Interviewer: The target is a bacterial cyclic nucleotide-binding domain-containing protein, with this sequence: MEAHGLDRILREHRFFAGLDEESCGVVCGCAKNVRFEAGEYLFRAGEPADQFYLLRHGRVALEVAAPGRGAVTFQTVGEGEIVGVSWLIPPYRWTYDAKAVELVRAIAMDAACLRRKCEADHDLGYEMMKRFVPVLVDRLQNTRLQILDVYGPNG

The starting minibinder is: QSRYQLSFMFVQTMVRMYERQIQLLFALKDARKDQARIARIIRALRRLQARNQELDRQLRAMQ

The two are predicted to dock like this:
């Protein structure tokens, strides 16, 4: 992948909609193209949250290992969506697993790099945080609905 | 505090809530008998939600 091709790919990703070209160029300095084969893990719970991902193709299952039951998927995310948010809070470690359900192509974002860019330029930082809000609203809603389904009268 | 700092705190609180909700979901699947722990976790999540709503109002008022 050429470096200028990555800049165009990043600008065209839905997460960056409306972000000006200069800001995209800055963020692009933290980015690289990656791929995962079906069954490969993007990350595991407990690992340092060093990179997060913007999906370009394919689906990723978010999983928690349950004793005696193996991996249990609680959400699947696809093209145009974000994988990994634990990098936003200390101690910057993953709290669940992310597995490629099929071939996945993604933009990997270096978390420390992006945090530094946001701290150095609060206008860029604000634009980035605004874009994470709807992602997290969706995640919170999905998980809340699942809790309501499990939390039953036997409590 | 800049708009960035306020929005970052809001996002961080949402991430903490999300991770606690995942933990609660799987705790409910594994340990249905520990109602006192479940109640404490739900109260903690509600406090975080109230904090998030307050920060969201502050952020919107700055725009």
């Amino acid at each position: 992948m050429e470096a200028h091709g990555l800049d165009r790919i990043l600008r065209e990703h839905r997460f960056f909609a409306g972000l000006d070209e200069e800001s995209c160029g800055v963020v692009c300095g933290c980015a690289k193209n990656v791929r995962f084969e079906a069954g490969e893990y993007l990350f595991r719970a407990g690992e340092p949250a060093d990179q997060f991902y913007l999906l370009r193709h394919g689906r990723v299952a978010l999983e928690v290992a349950a004793p005696g039951r193996g991996a249990v998927t609680f959400q699947t995310v696809g093209e145009g969506e974000i994988v990994g948010v634990s990098w936003l809070i200390p101690p910057y470690r993953w709290t669940y697993d992310a597995k490629a359900v099929e071939l996945v192509r993604a933009i990997a974002m270096d978390a420390a790099c992006l945090r530094r860019k946001c701290e150095a330029d609060h206008d860029l930082g604000y634009e980035m945080m605004k874009r994470f809000v709807p992602v997290l609203v969706d995640r919170l809603q999905n998980t809340r609905l699942q809790i309501l389904d499990v939390y039953g009268p036997n409590g | 505090q800049s708009r960035y700092q306020l929005s970052f705190m809001f996002v961080q609180t949402m991430v903490r809530m999300y991770e606690r909700q995942i933990q609660l979901l799987f705790a409910l699947k594994d340990a249905r008998k520990d109602q006192a722990r479940i109640a404490r976790i739900i109260r903690a999540l509600r406090r975080l939600q109230a904090r998030n709503q307050e920060l969201d109002r502050q952020l919107r008022a700055m725009q």

Where do they meet?

Designer: The binder's long first helix lies along target helices spanning C118 to Y151, and reaches the target's V85 to Y96 region and strand residues such as F74. All swaps are in the binder; residues numbered above 63 are the target's. Nothing here is measured: the structures are predicted, and each effect is judged by the prediction model's score for the interface. Every variant is built on the best design so far and replaces it only by scoring above it.

Interviewer: What does I42E do, in the second helix?

Designer: The predicted effect is neutral, so I42 stays. Glutamate keeps isoleucine's contact with the target's Y151 and adds a hydrogen bond to it, with no evident benefit.

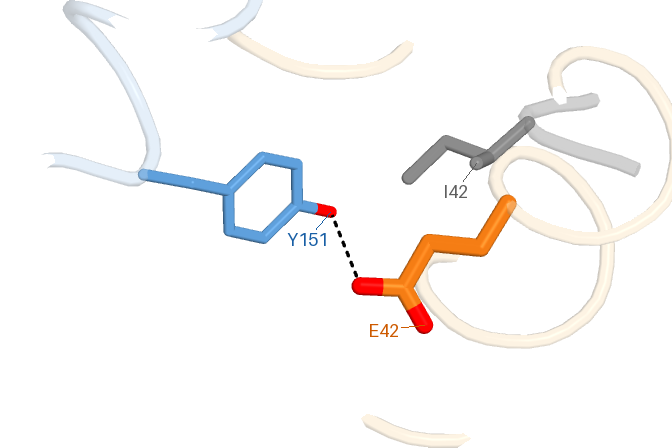
I42E beside Y151, with the old side chain gray, the new one orange and target residues blue. Only one of the repeated predictions is pictured each time, with dashes for its possible hydrogen bonds; some don't hold up in repeat predictions, and the text doesn't count them.

Interviewer: And M14Q+Q63A?

Designer: That variant is superior by the score and becomes the best design so far. In the first helix, methionine lies against L136, V137 and L140. Glutamine keeps both leucines, and its amide hydrogen-bonds to the backbone of V133. At the binder's tail, alanine gives up a hydrogen bond to Y126. The new backbone bond may help, but this pair alone cannot assign credit.

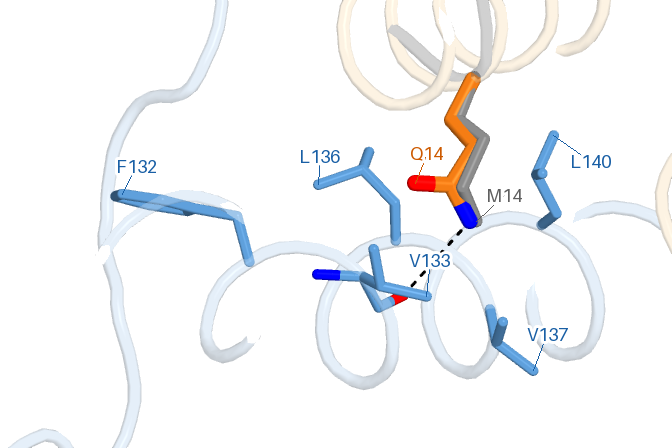
M14Q among the target's V133, L136, V137 and L140.

Interviewer: What about Q14F?

Designer: It scores below the best design so far, so Q14 stays. Phenylalanine touches L136 and V137 but loses L140 and cannot make the backbone hydrogen bond. Despite the hydrophobic neighbors, this spot seems to suit a flexible polar side chain more than a ring.

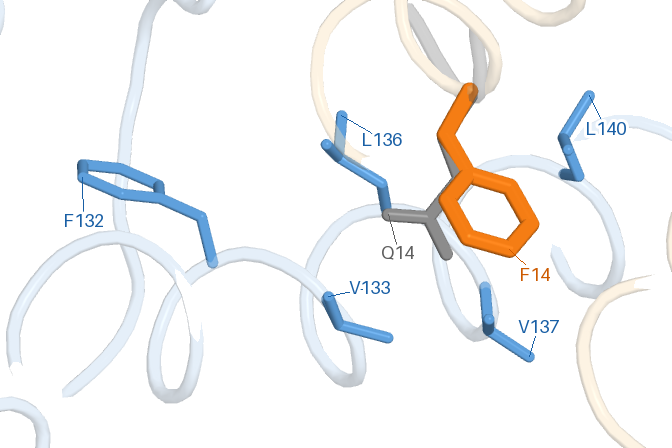
Q14F with the target's V133, L136, V137 and L140.

Interviewer: How does V11A+L45K fare?

Designer: It is far inferior by the score. Valine nestles against L88, M129 and F132, whereas alanine only grazes the target. In the second helix, lysine keeps leucine's contact with I147. An underfilled hydrophobic patch is a plausible cause, though the added charge could also contribute.

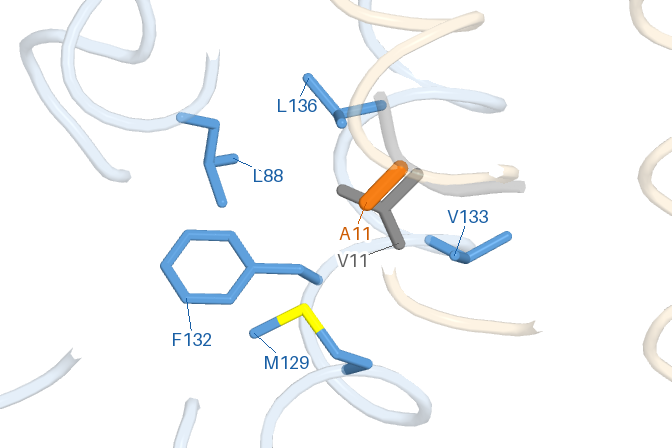
V11A facing the target's L88, M129 and F132.

Interviewer: Y4L+I22W?

Designer: The score is about level, and neither is kept. Near the binder's start, tyrosine spreads over the target from C118 to M129 and hydrogen-bonds to E119; leucine reaches only H122 and G125. Farther along, tryptophan adds V64 and T95 to isoleucine's F74 and Y96. A loss and a gain may cancel, or both swaps may matter little.

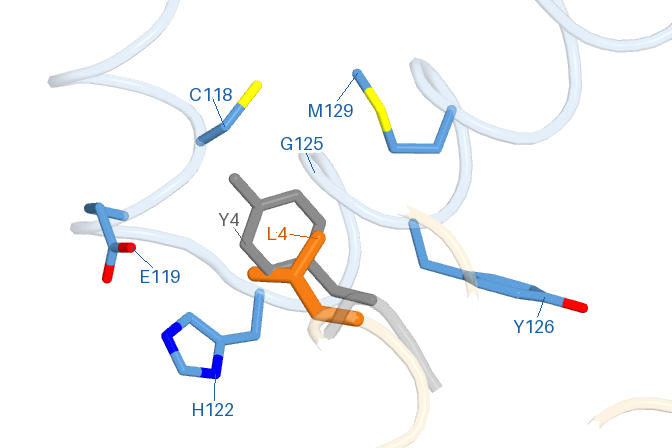
Y4L near the target's E119, H122, G125 and Y126.

Interviewer: What happens with A63Q?

Designer: It is computed to be favorable, giving a new best design so far. Alanine has no lasting target contact, and the restored glutamine merely brushes Y126, which hardly explains the gain. Elsewhere, the binder's Y18 picks up Y96 and its Q21 picks up L140. The reversal does point to M14Q as the useful half of the earlier pair.

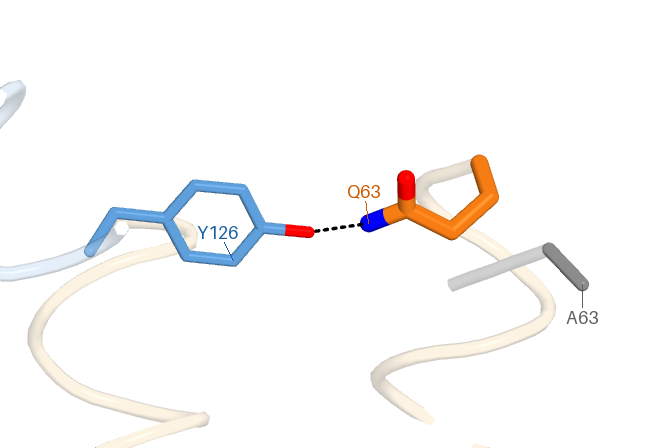
A63Q near the target's Y126.

Interviewer: Take Q12R+Q21F, both in the first helix.

Designer: The predicted effect is strongly negative. Arginine preserves glutamine's contact with I89 and its hydrogen bond to the L88 backbone. At 21, phenylalanine keeps L140 and T143 but trades I147 for R144, and the binder's L24 also loses I147. The ring may fit poorly along this target helix, though arginine cannot be cleared.

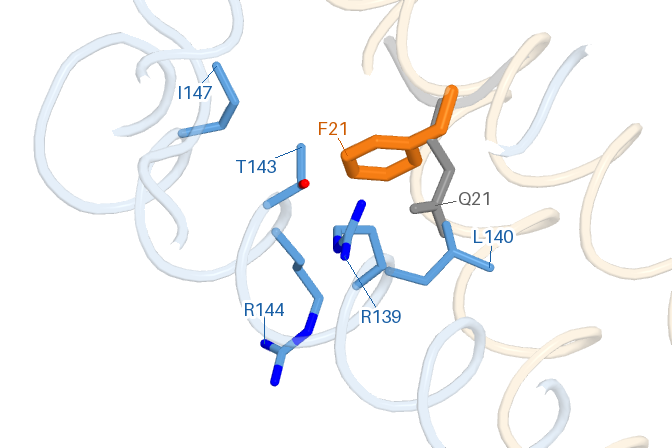
Q21F alongside the target's L140, T143, R144 and I147.

Interviewer: What comes of R3A+F8Q?

Designer: It scores about even and is set aside. Alanine still touches Y126, as arginine does, and glutamine takes over phenylalanine's contact with M129. Neither the charge nor the ring appears essential.

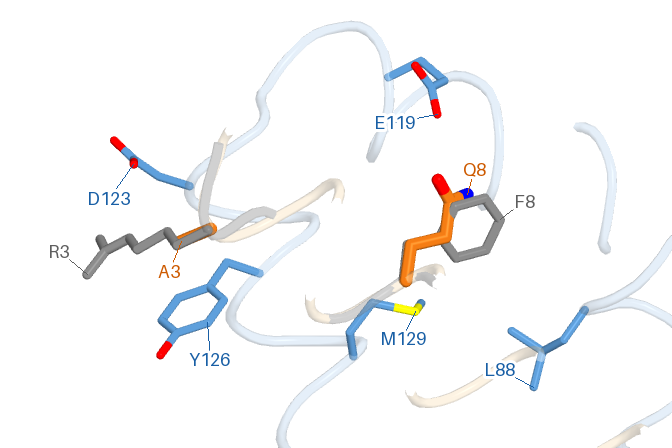
R3A+F8Q with the target's L88, D123, Y126 and M129.

Interviewer: And Y4D+F10E?

Designer: That scores far below the best design so far, and the binder shifts on the target. Aspartate loses tyrosine's broad footprint and sits near the like-charged D123, while glutamate abandons phenylalanine's contact with V133. Since a variant with leucine at 4 holds level, charge repulsion or the loss of F10 seems likelier than the missing tyrosine alone.

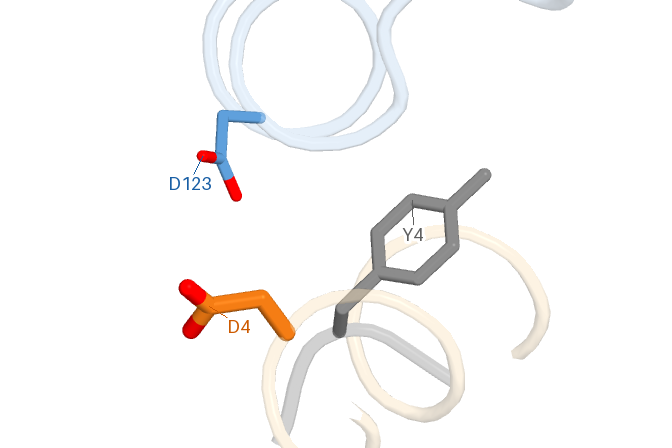
Y4D beside the target's D123.

Interviewer: How about F8L?

Designer: The score is essentially unchanged, so F8 remains. Leucine rests on M129 just as phenylalanine does. Together with the glutamine variant, this suggests a tolerant position.

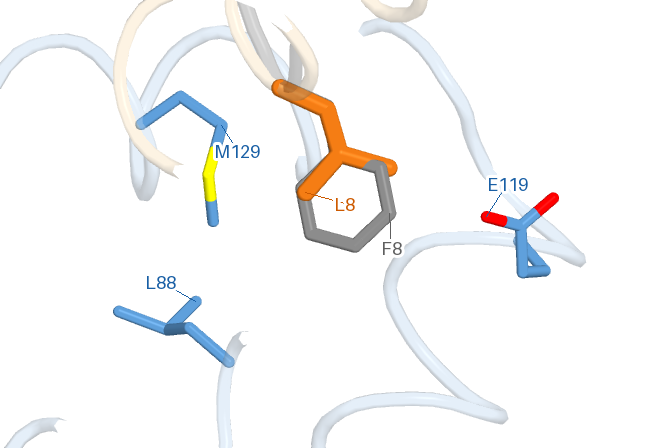
F8L near the target's L88, E119 and M129.

Interviewer: What does S7M+V15F do?

Designer: It is computed to be unfavorable. Methionine extends serine's contact with Y126 to M129 and K130. At 15, valine fits against V85, L88, I89 and L136; phenylalanine loses L88, as does the binder's nearby V11. The ring may be too bulky for this patch, though the swaps are not separated.

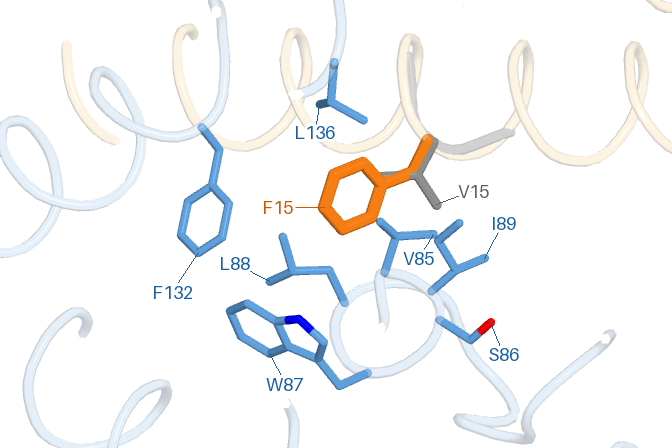
V15F among the target's V85, L88, I89 and L136.

Interviewer: R3E?

Designer: The predicted effect is negligible, and R3 stays. Glutamate leans on Y126 as arginine does. Even reversed, the charge here seems to matter little.

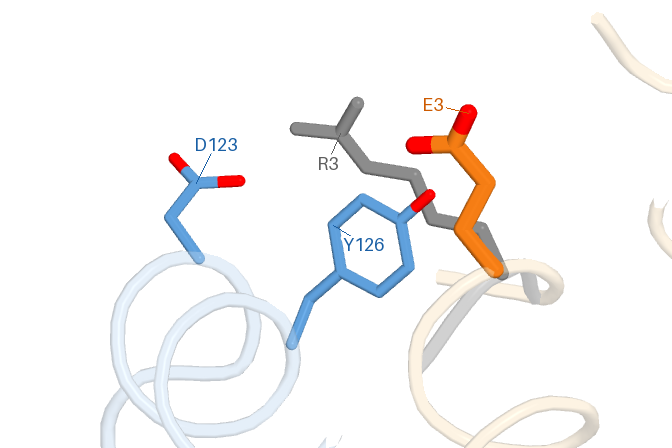
R3E with the target's D123 and Y126.

Interviewer: And M17I, midway along the first helix?

Designer: It ties on the score and is not adopted. Methionine only skims L140, while isoleucine settles against it. That extra hydrophobic contact apparently adds little.

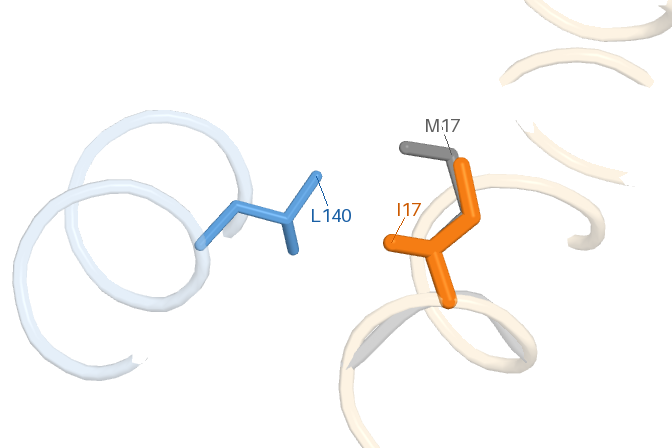
M17I next to the target's L140.

Interviewer: Where does E19D+F26L land?

Designer: It is inferior by a wide margin on the score. Glutamate hydrogen-bonds to S86 and T95, but aspartate, one carbon shorter, holds only T95. Phenylalanine covers V64, V72 and F74 on the target's strands, and leucine retains just V64. Either loss of reach could be responsible.

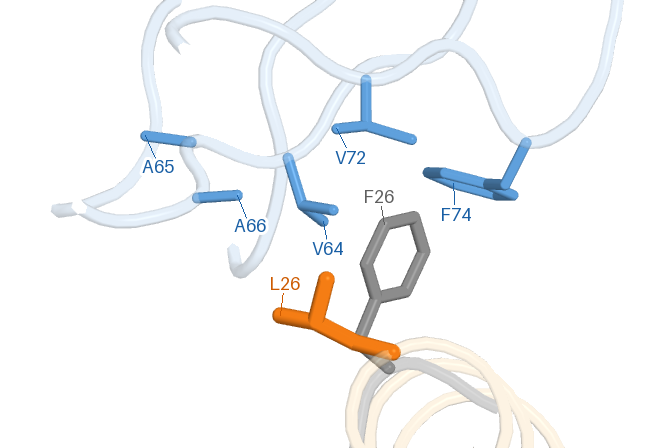
F26L against the target's V64, V72 and F74.

Interviewer: What about V15F+K29L?

Designer: The computed effect is highly unfavorable. Phenylalanine again loses L88, and this time L136 too. K29 touches V150 and makes a backbone hydrogen bond with R69; leucine has neither and meets V72 instead. Both variants with F15 decline, which supports a size limit there without isolating it.

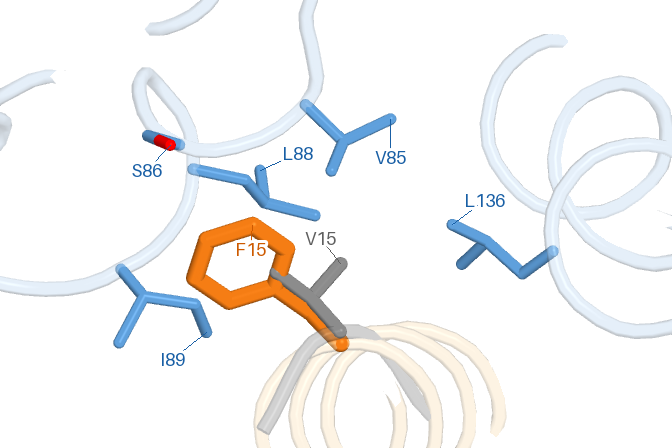
V15F with the target's V85, L88, I89 and L136.

Interviewer: And E19D+Q21E?

Designer: It scores far below the best design so far. Aspartate again misses S86. Glutamate at 21 keeps glutamine's contacts with L140, T143 and I147, but puts a charge beside hydrophobic side chains. The recurring loss of S86 makes E19D a suspect, though it never appears alone.

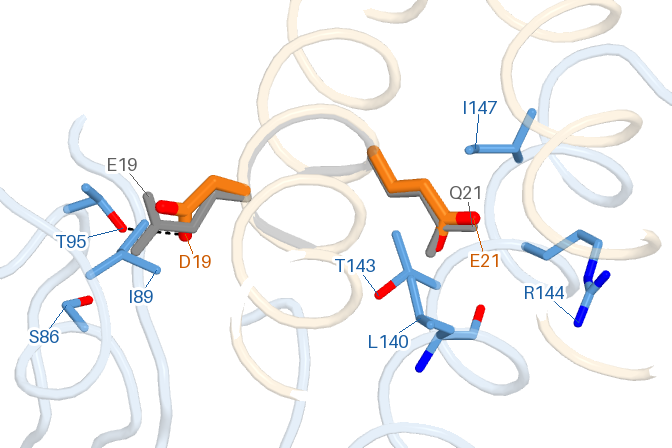
E19D+Q21E with the target's S86, T95, L140, T143 and I147.

Interviewer: Which design is best overall?

Designer: The one left after A63Q, which differs from the start only by M14Q. It scores far above the start, with a confidently predicted interface. Q14 touches L136 and L140 there, but its hydrogen bond to V133 is absent, so that bond is an uncertain explanation.

The sequence is: QSRYQLSFMFVQTQVRMYERQIQLLFALKDARKDQARIARIIRALRRLQARNQELDRQLRAMQ

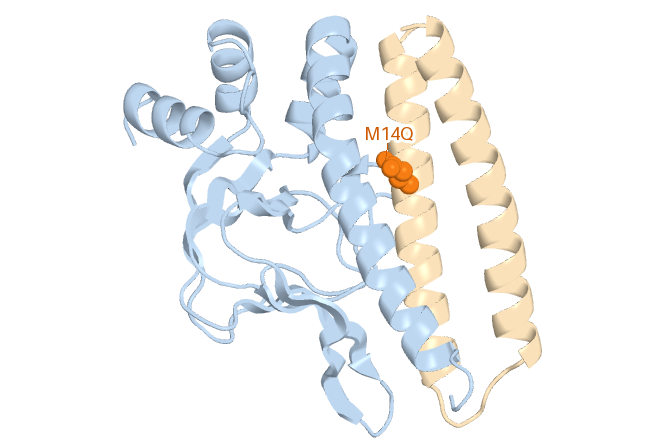
The final complex, with the target pale blue, the binder pale orange and the changed side chain as orange spheres.

Interviewer: So what does this target want from a binder?

Designer: The predictions favor a long helix with side chains sized to each patch. The clearest preference is glutamine at binder position 14, over methionine or phenylalanine.

The other preferences are inferred from paired swaps. The predictions favor compact hydrophobic valines at 11 and 15, around the target's L88, and a glutamate at 19 long enough to reach both S86 and T95. They also favor neutral glutamine at 21 along the target's L140 to I147, and phenylalanines at 10 and 26, covering V133 and the strands respectively. Binder positions 3, 8, 17 and 42 look tolerant.

The computed results argue against shrinking 11, 19 or 26, putting rings at 14, 15 or 21, and placing acidic side chains at 4, near the target's D123, or at 10 or 21.